# Side-chain swaps in a nanobody against a putative methyltransferase

The target is a putative uroporphyrin-III c-methyltransferase from Lactobacillales.

Target sequence: MTKIKLVRIYEHEQPAGYRILVDRLWPRGKSKKDANLDEWVKEIGPSTELRKWFNHDDTKYPEFRQKYIAELEHNPVTVSFVTRVKDELAKQDVLFLYGAKNKEHNQAVVLKEYVEQRL

Starting nanobody, numbered sequentially rather than by an antibody scheme: QVQLVESGGGLVRTGGSLRLSCAASGSISDDFNAKWYRQAPGLQREWIATIRNSGSTSYASSVEGRFTGSRENEETVYLYLNNLEPEDTAVYYCEVRIWASFESYWGQGTQVTVSS

A model of the two together, with the target as the first chain:
């Protein structure tokens, strides 16, 4: 059974699967060759305003989650993104790659939950 | 905007080889991954190879070890078909998927026919 996995792009070992970078900004220090992406869907990431407001402040995470979900609901690429992930899950695991250091409180966590509810 | 043109197909005997190419009729300025597919008569189109922007490749089990994909530059992708069998007879298509968008470009297909 295939699943969505969250993978920090800087991890030394990375599992097999369809590799989607879900950060709006390119991760510092990664070459495109080393990233070895299947897709970079930067428009699915949180807005610049929301990222700056959150500023990696864990105390803001519950509100960040609500705000990011609201952005996803109004984002014109969301339906296409969910459809793409659903199609690839029929074949293989899908990896949501992200750069944030906090593995538990980041946008990829929110996005995974969002997409899973709509499969 | 940009169109892909496949070439290199033809009639070949069992055990023979061909080189397919997929070239843009213009310049692709964005990063992309390329995929090869084939469709035999009466069957659904089947994925057979992926050539990523990094140069890394993946293959369907039906062609692994016999087919090799590569890319020469940002605009040309190859698929080398070796040890061809009659079951490889199909129209071969390339697809280019642009990073940072959902845009895909497809070629018209090139026929490969393998005779005994």
């Amino acid at each position: 059974m295939t699943k969505i996995k969250l993978v920090r792009i800087y991890e030394h070992e990375q599992p097999a699967g369809y590799r989607i970078l879900v950060d709006r900004l390119w991760p510092r220090g990664k070459s495109k060759k080393d990233a070895n992406l299947d897709e970079w869907v930067k428009e699915i990431g949180p807005s610049t305003e929301l990222r700056k407001w959150f500023n990696h402040d864990d105390t803001k995470y519950p509100e960040f989650r609500q705000k990011y979900i609201a952005e996803l609901e109004h984002n014109p690429v969301t339906v296409s993104f969910v459809t793409r992930v659903k199609d690839e899950l029929a074949k293989q695991d899908v990896l949501f790659l992200y750069g944030a250091k906090n593995k538990e409180h980041n946008q990829a966590v929110v996005l995974k939950e969002y997409v899973e509810q709509r499969l | 905007q940009v169109q892909l043109v496949e070439s290199g197909g033809g009639l070949v005997r069992t055990g023979g080889s061909l080189r397919l190419s997929c070239a843009a009729s213009g310049s692709i300025s964005d990063d992309f991954n390329a995929k090869w597919y084939r469709q035999a008569p009466g069957l659904q189109r089947e994925w057979i190879a992926t050539i990523r922007n990094s140069g890394s490749t993946s293959y369907a089990s039906s062609v692994e070890g016999r087919f090799t994909g590569s890319r020469e530059n940002e605009e040309t992708v190859y698929l080398y078909l070796n040890n061809l069998e009659p079951e490889d007879t199909a129209v071969y298509y390339c697809e280019v998927r642009i990073w940072a968008s959902f845009e895909s470009y497809w070629g018209q297909g090139t026929q490969v026919t393998v005779s005994s």

Every structure here, and every verdict on whether a swap strengthens, weakens or maintains binding, is computed rather than measured.

## N33K/R52F/F102H

What does one swap in each binding loop (CDR) do? This mutant is predicted to bind more weakly than the starting design, our reference.

In the reference, N33 hydrogen-bonds to the backbone of target L37 and D38, R52 forms a salt bridge with target D38, and F102 rests against target V41, S80, F81 and R84. The mutant cannot be placed reliably, and no single swap can be blamed.

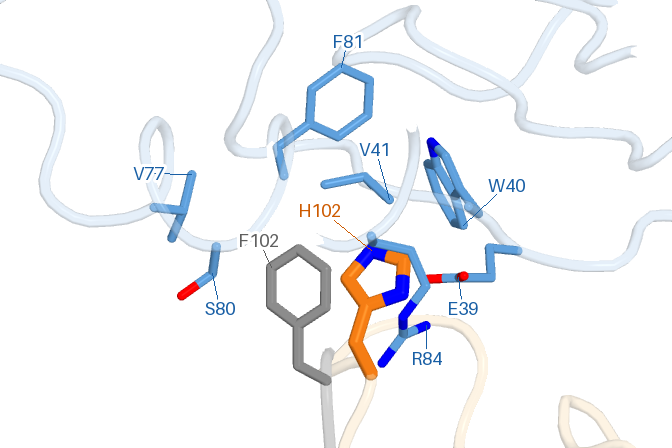
F102H overlaid on the reference pose near target V41 and F81, with the old side chain gray, the new orange and target residues blue. In every panel, a dashed line is a polar contact in that particular model; the text goes by what most predictions agree on, which may be fewer bonds.

## R52Y

Can tyrosine replace arginine in CDR2? Predicted affinity falls with R52Y.

The mutant's pose is uncertain, but neutral tyrosine cannot form the salt bridge to target D38, a likely reason.

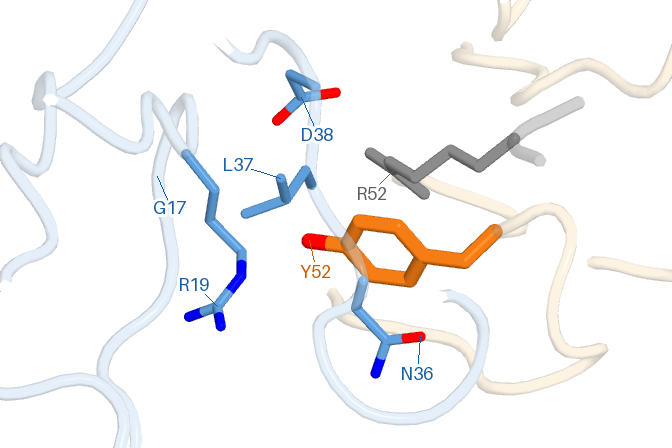
R52Y beside target N36, L37 and D38.

## S101T

Does an extra methyl group in CDR3 matter? S101T comes out behind in the prediction.

Binder S101 only grazes target W40, and the mutant has no dependable pose, so the contacts leave this unexplained.

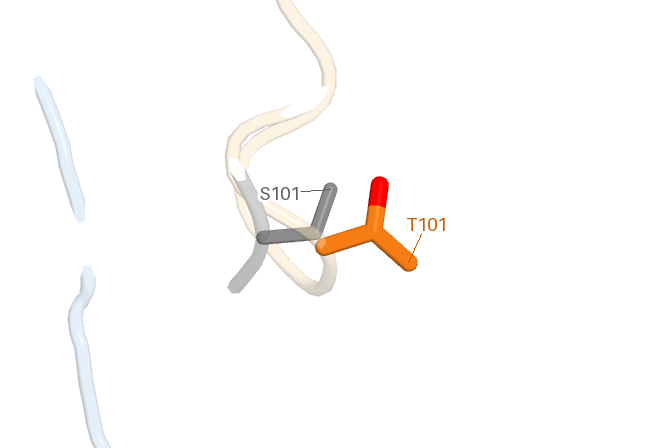
S101T overlaid on the reference pose.

## A100S/S101D/E103G

What happens when three CDR3 residues change together? The result is a predicted gain, and this mutant becomes the reference.

Like the alanine before it, S100 hydrogen-bonds to the backbone of target W40. D101 and G103 merely brush target R84, while binder F102 gains contact with target V77. The loop may sit better, but the swaps' separate contributions are unknown.

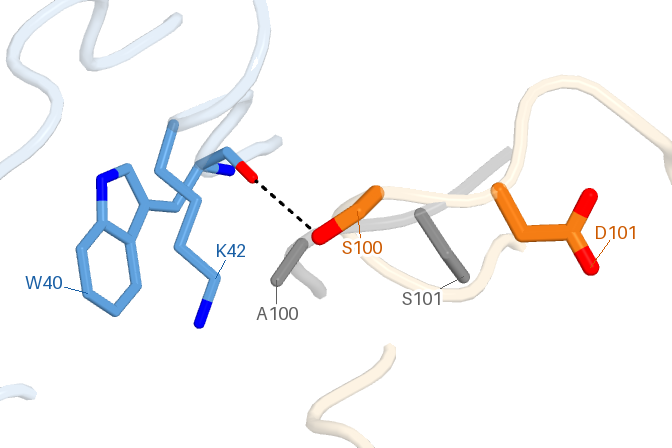
A100S and S101D near target W40 and K42.

## N33D/S100D

How do aspartates fare in CDR1 and CDR3? N33D/S100D is predicted to bind far more weakly.

Both original residues hydrogen-bond to the target backbone, and N33 also lies against target D38. No trustworthy pose emerges, but the added negative charges may repel target D38 and E39.

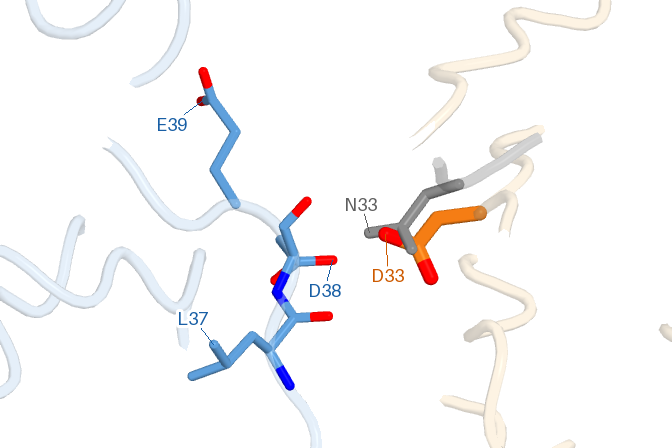
N33D beside target L37, D38 and E39.

## N33R

Would a positive charge suit this CDR1 position? N33R brings a predicted loss.

Arginine stays against target D38 and reaches target Y18 with a hydrogen bond, but gives up the backbone bonds to L37 and D38. New salt bridges, from binder K35 to target E88 and binder R97 to target E39, apparently do not compensate.

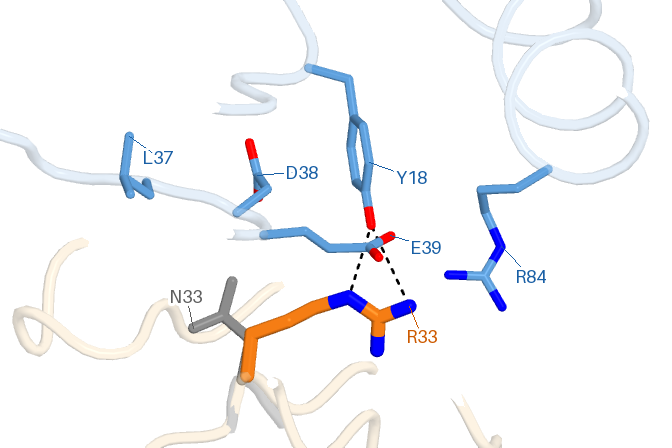
N33R among target Y18, D38 and E39.

## N33H/T50K/W99R

What about histidine in CDR1, lysine in CDR2 and arginine in CDR3? Predicted affinity falls sharply.

In the reference, T50 makes no lasting contact, whereas W99 spreads across target W26, K32, L37, E39 and W40. Losing that broad ring could be costly, as could disturbing N33's hydrogen bonds, but the effects are inseparable and the pose unresolved.

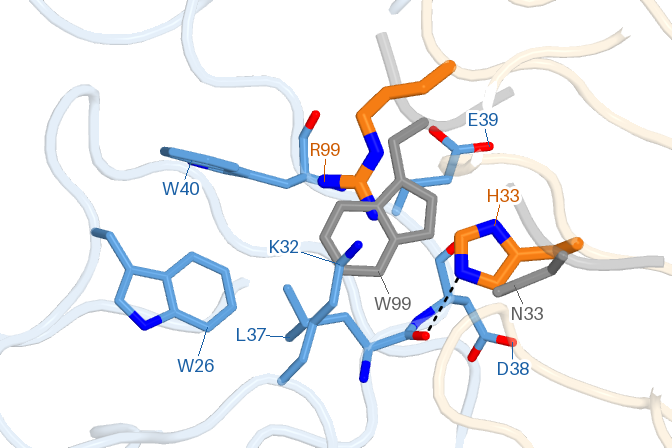
W99R and N33H near target W26, L37, D38 and W40.

## D31F

Can an aromatic ring stand in for a CDR1 acid? D31F is predicted to be very harmful.

Binder D31 lies against target K32 and pairs with its charge. The mutant's placement is unclear, but phenylalanine cannot make that salt bridge, which probably contributes.

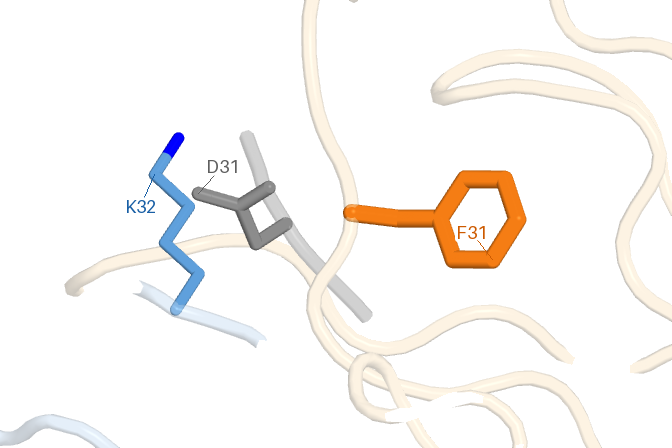
D31F beside target K32.

## N33T/W99V

How do small, branched side chains do in CDR1 and CDR3? This mutant comes out far behind in the prediction.

The swaps alter N33, which bonds to the target backbone, and W99, whose ring covers much more surface than valine could. Lost packing is plausible, though there is no reliable pose to confirm it.

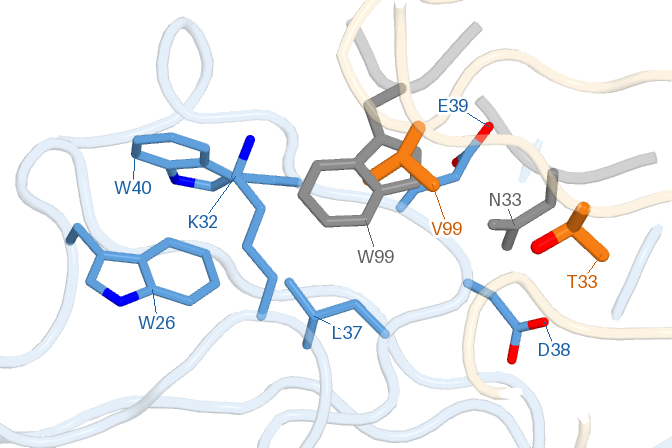
W99V and N33T near target W26, L37, D38 and W40.

## R97S

What if CDR3's arginine shrinks to serine? R97S gives a large predicted loss.

Although close to the positive target residues R84 and K91, binder R97 hydrogen-bonds to target Y18 and forms a salt bridge with target E88. The new pose is uncertain, but those bonds seem to outweigh any repulsion.

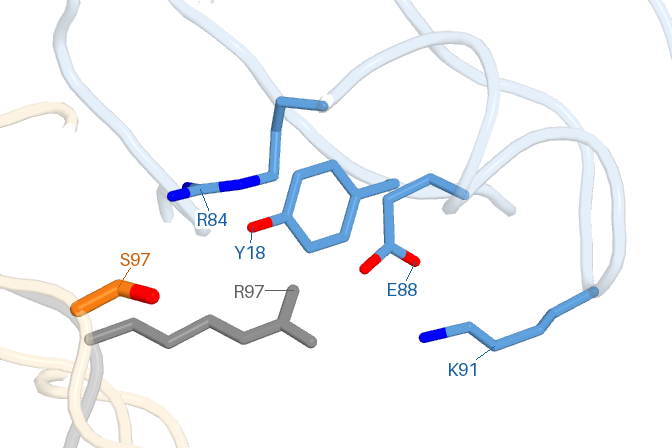
R97S among target Y18, R84, E88 and K91.

## N33T

What does the CDR1 threonine do alone? N33T is predicted to bind more tightly and becomes the reference.

Threonine keeps the hydrogen bond to target D38's backbone and drops the one to L37. Binder W99 gains contact with target D38, and binder R52 replaces S54 in packing against target N36, so the benefit may come through neighbours. The comparison also points to W99V as the damaging half of N33T/W99V.

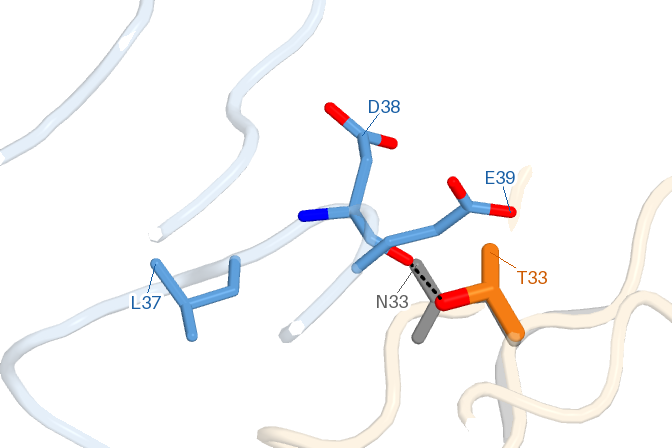
N33T beside target L37, D38 and E39.

## S54D

How does an acid fare in CDR2? Predicted affinity drops steeply with S54D.

Aspartate still touches target K33 but forms no salt bridge, and serine's hydrogen bond to target N36 disappears. So does the packing just gained by binder R52 and W99, suggesting that the charge unsettles the local fit.

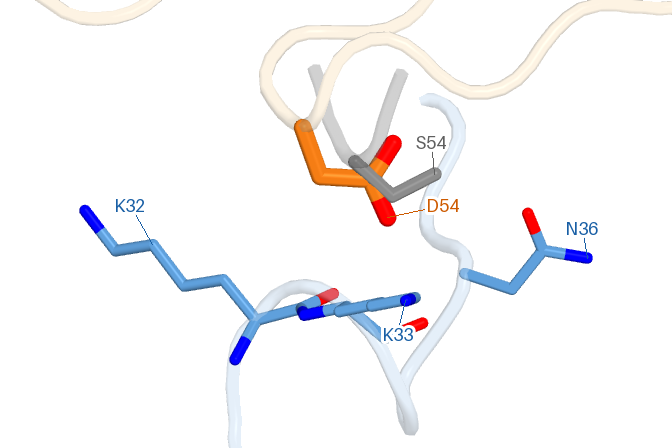
S54D near target K32, K33 and N36.

## S54A/F102M

What follows from alanine in CDR2 and methionine in CDR3? The pair is predicted to be helpful and is carried forward as the reference.

A54 gives up the hydrogen bond to target N36 but touches target K32 as well as K33. Flexible M102 retains target V41, S80 and F81, trading packing against V77 for R84. Elsewhere, binder R52 settles against target D38, while binder D31 loses its packing with target K32. Either swap, or both, could be responsible.

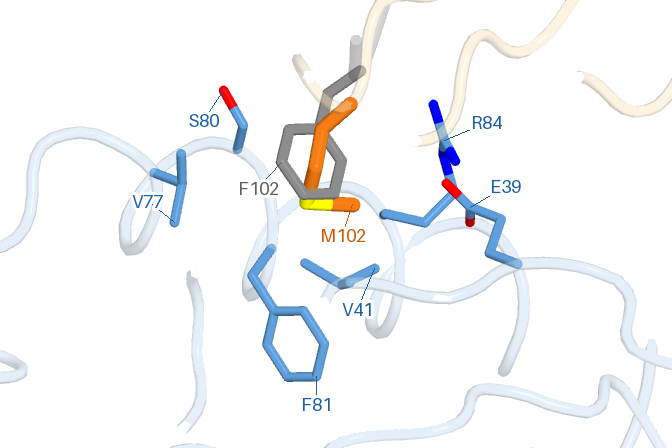
F102M among target V41, V77, S80, F81 and R84.

## D31M/R52K/M102F

What if phenylalanine returns alongside swaps in CDR1 and CDR2? This mutant is predicted to bind much more weakly.

M31 loses the salt bridge to target K32, whereas K52 preserves the one to target D38. F102 lacks the hydrogen bond that M102's backbone makes to target R84, and binder W99 lets go of target D38 and E39. New bonds to target E88 and R84 apparently fail to offset these losses.

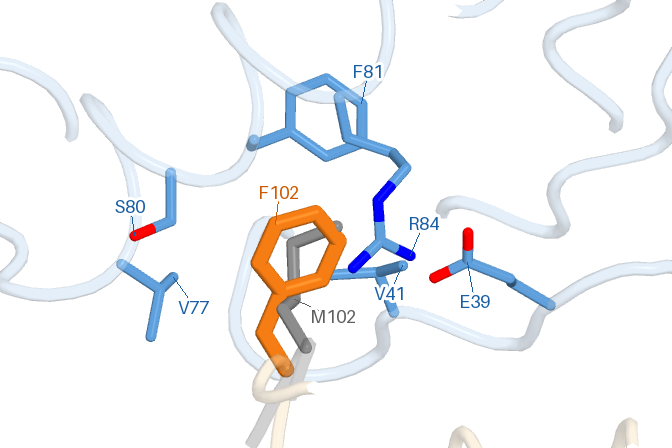
M102F among target V41, S80, F81 and R84.

## N53H/S56R/R97D

How does a CDR3 charge reversal combine with two CDR2 swaps? The predicted loss is large.

In the reference, N53 skims target K32 and S56 hydrogen-bonds to target N36. The mutant finds no convincing pose. Aspartate at 97 could repel target E88, arginine's partner, which would fit the R97S result, though the other swaps may contribute.

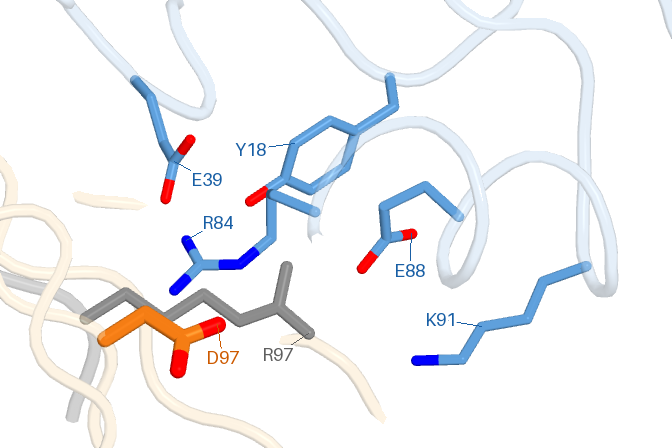
R97D near target Y18, R84, E88 and K91.

## A54E/W99H

What do glutamate in CDR2 and a smaller CDR3 ring bring? A54E/W99H lands far behind in the prediction.

E54 still rests against target K32 and K33, without a salt bridge. H99 keeps the backbone bond to target D38 but loses target L37 and W40. Reduced ring coverage and another acid at 54 are both plausible causes.

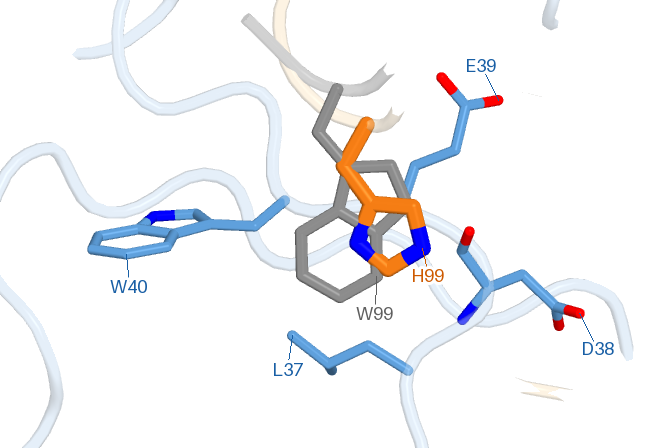
W99H beside target L37, D38, E39 and W40.

## N33T/S54A/A100S/S101D/F102M/E103G

The best design overall carries these six swaps. It is predicted to bind far more tightly than the start, with a confidently modelled interface.

Final sequence: QVQLVESGGGLVRTGGSLRLSCAASGSISDDFTAKWYRQAPGLQREWIATIRNAGSTSYASSVEGRFTGSRENEETVYLYLNNLEPEDTAVYYCEVRIWSDMGSYWGQGTQVTVSS

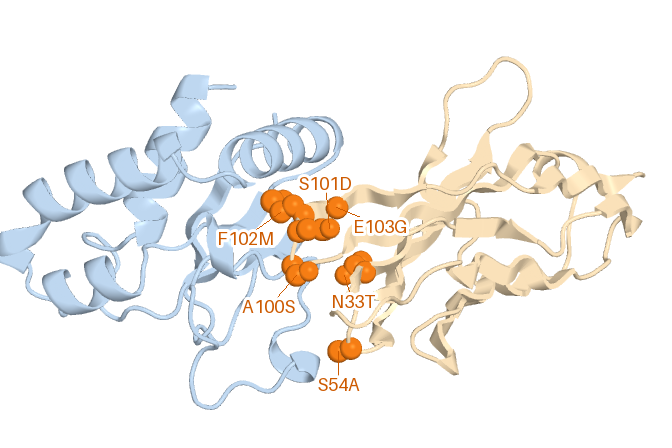
The final complex, with the target pale blue, the binder pale orange and side chains that differ from the start as orange spheres.

## What this target wants from a binder

The predictions favor three charge pairs: binder D31 with target K32, binder R52 with target D38, and binder R97 with target E88. They also favor a broad tryptophan at binder position 99, covering target L37 through W40, and a compact hydrogen-bonding threonine at binder position 33.

A hydrophobic residue at binder position 102 suits the patch around target V41 and F81, and small, neutral residues suit binder position 54. However, S54A/F102M is supported only as a set, as is A100S/S101D/E103G.

The predictions argue against removing the salt bridges, shrinking W99, or putting charged residues at binder positions 33 and 54, even where an opposite charge on the target lies nearby.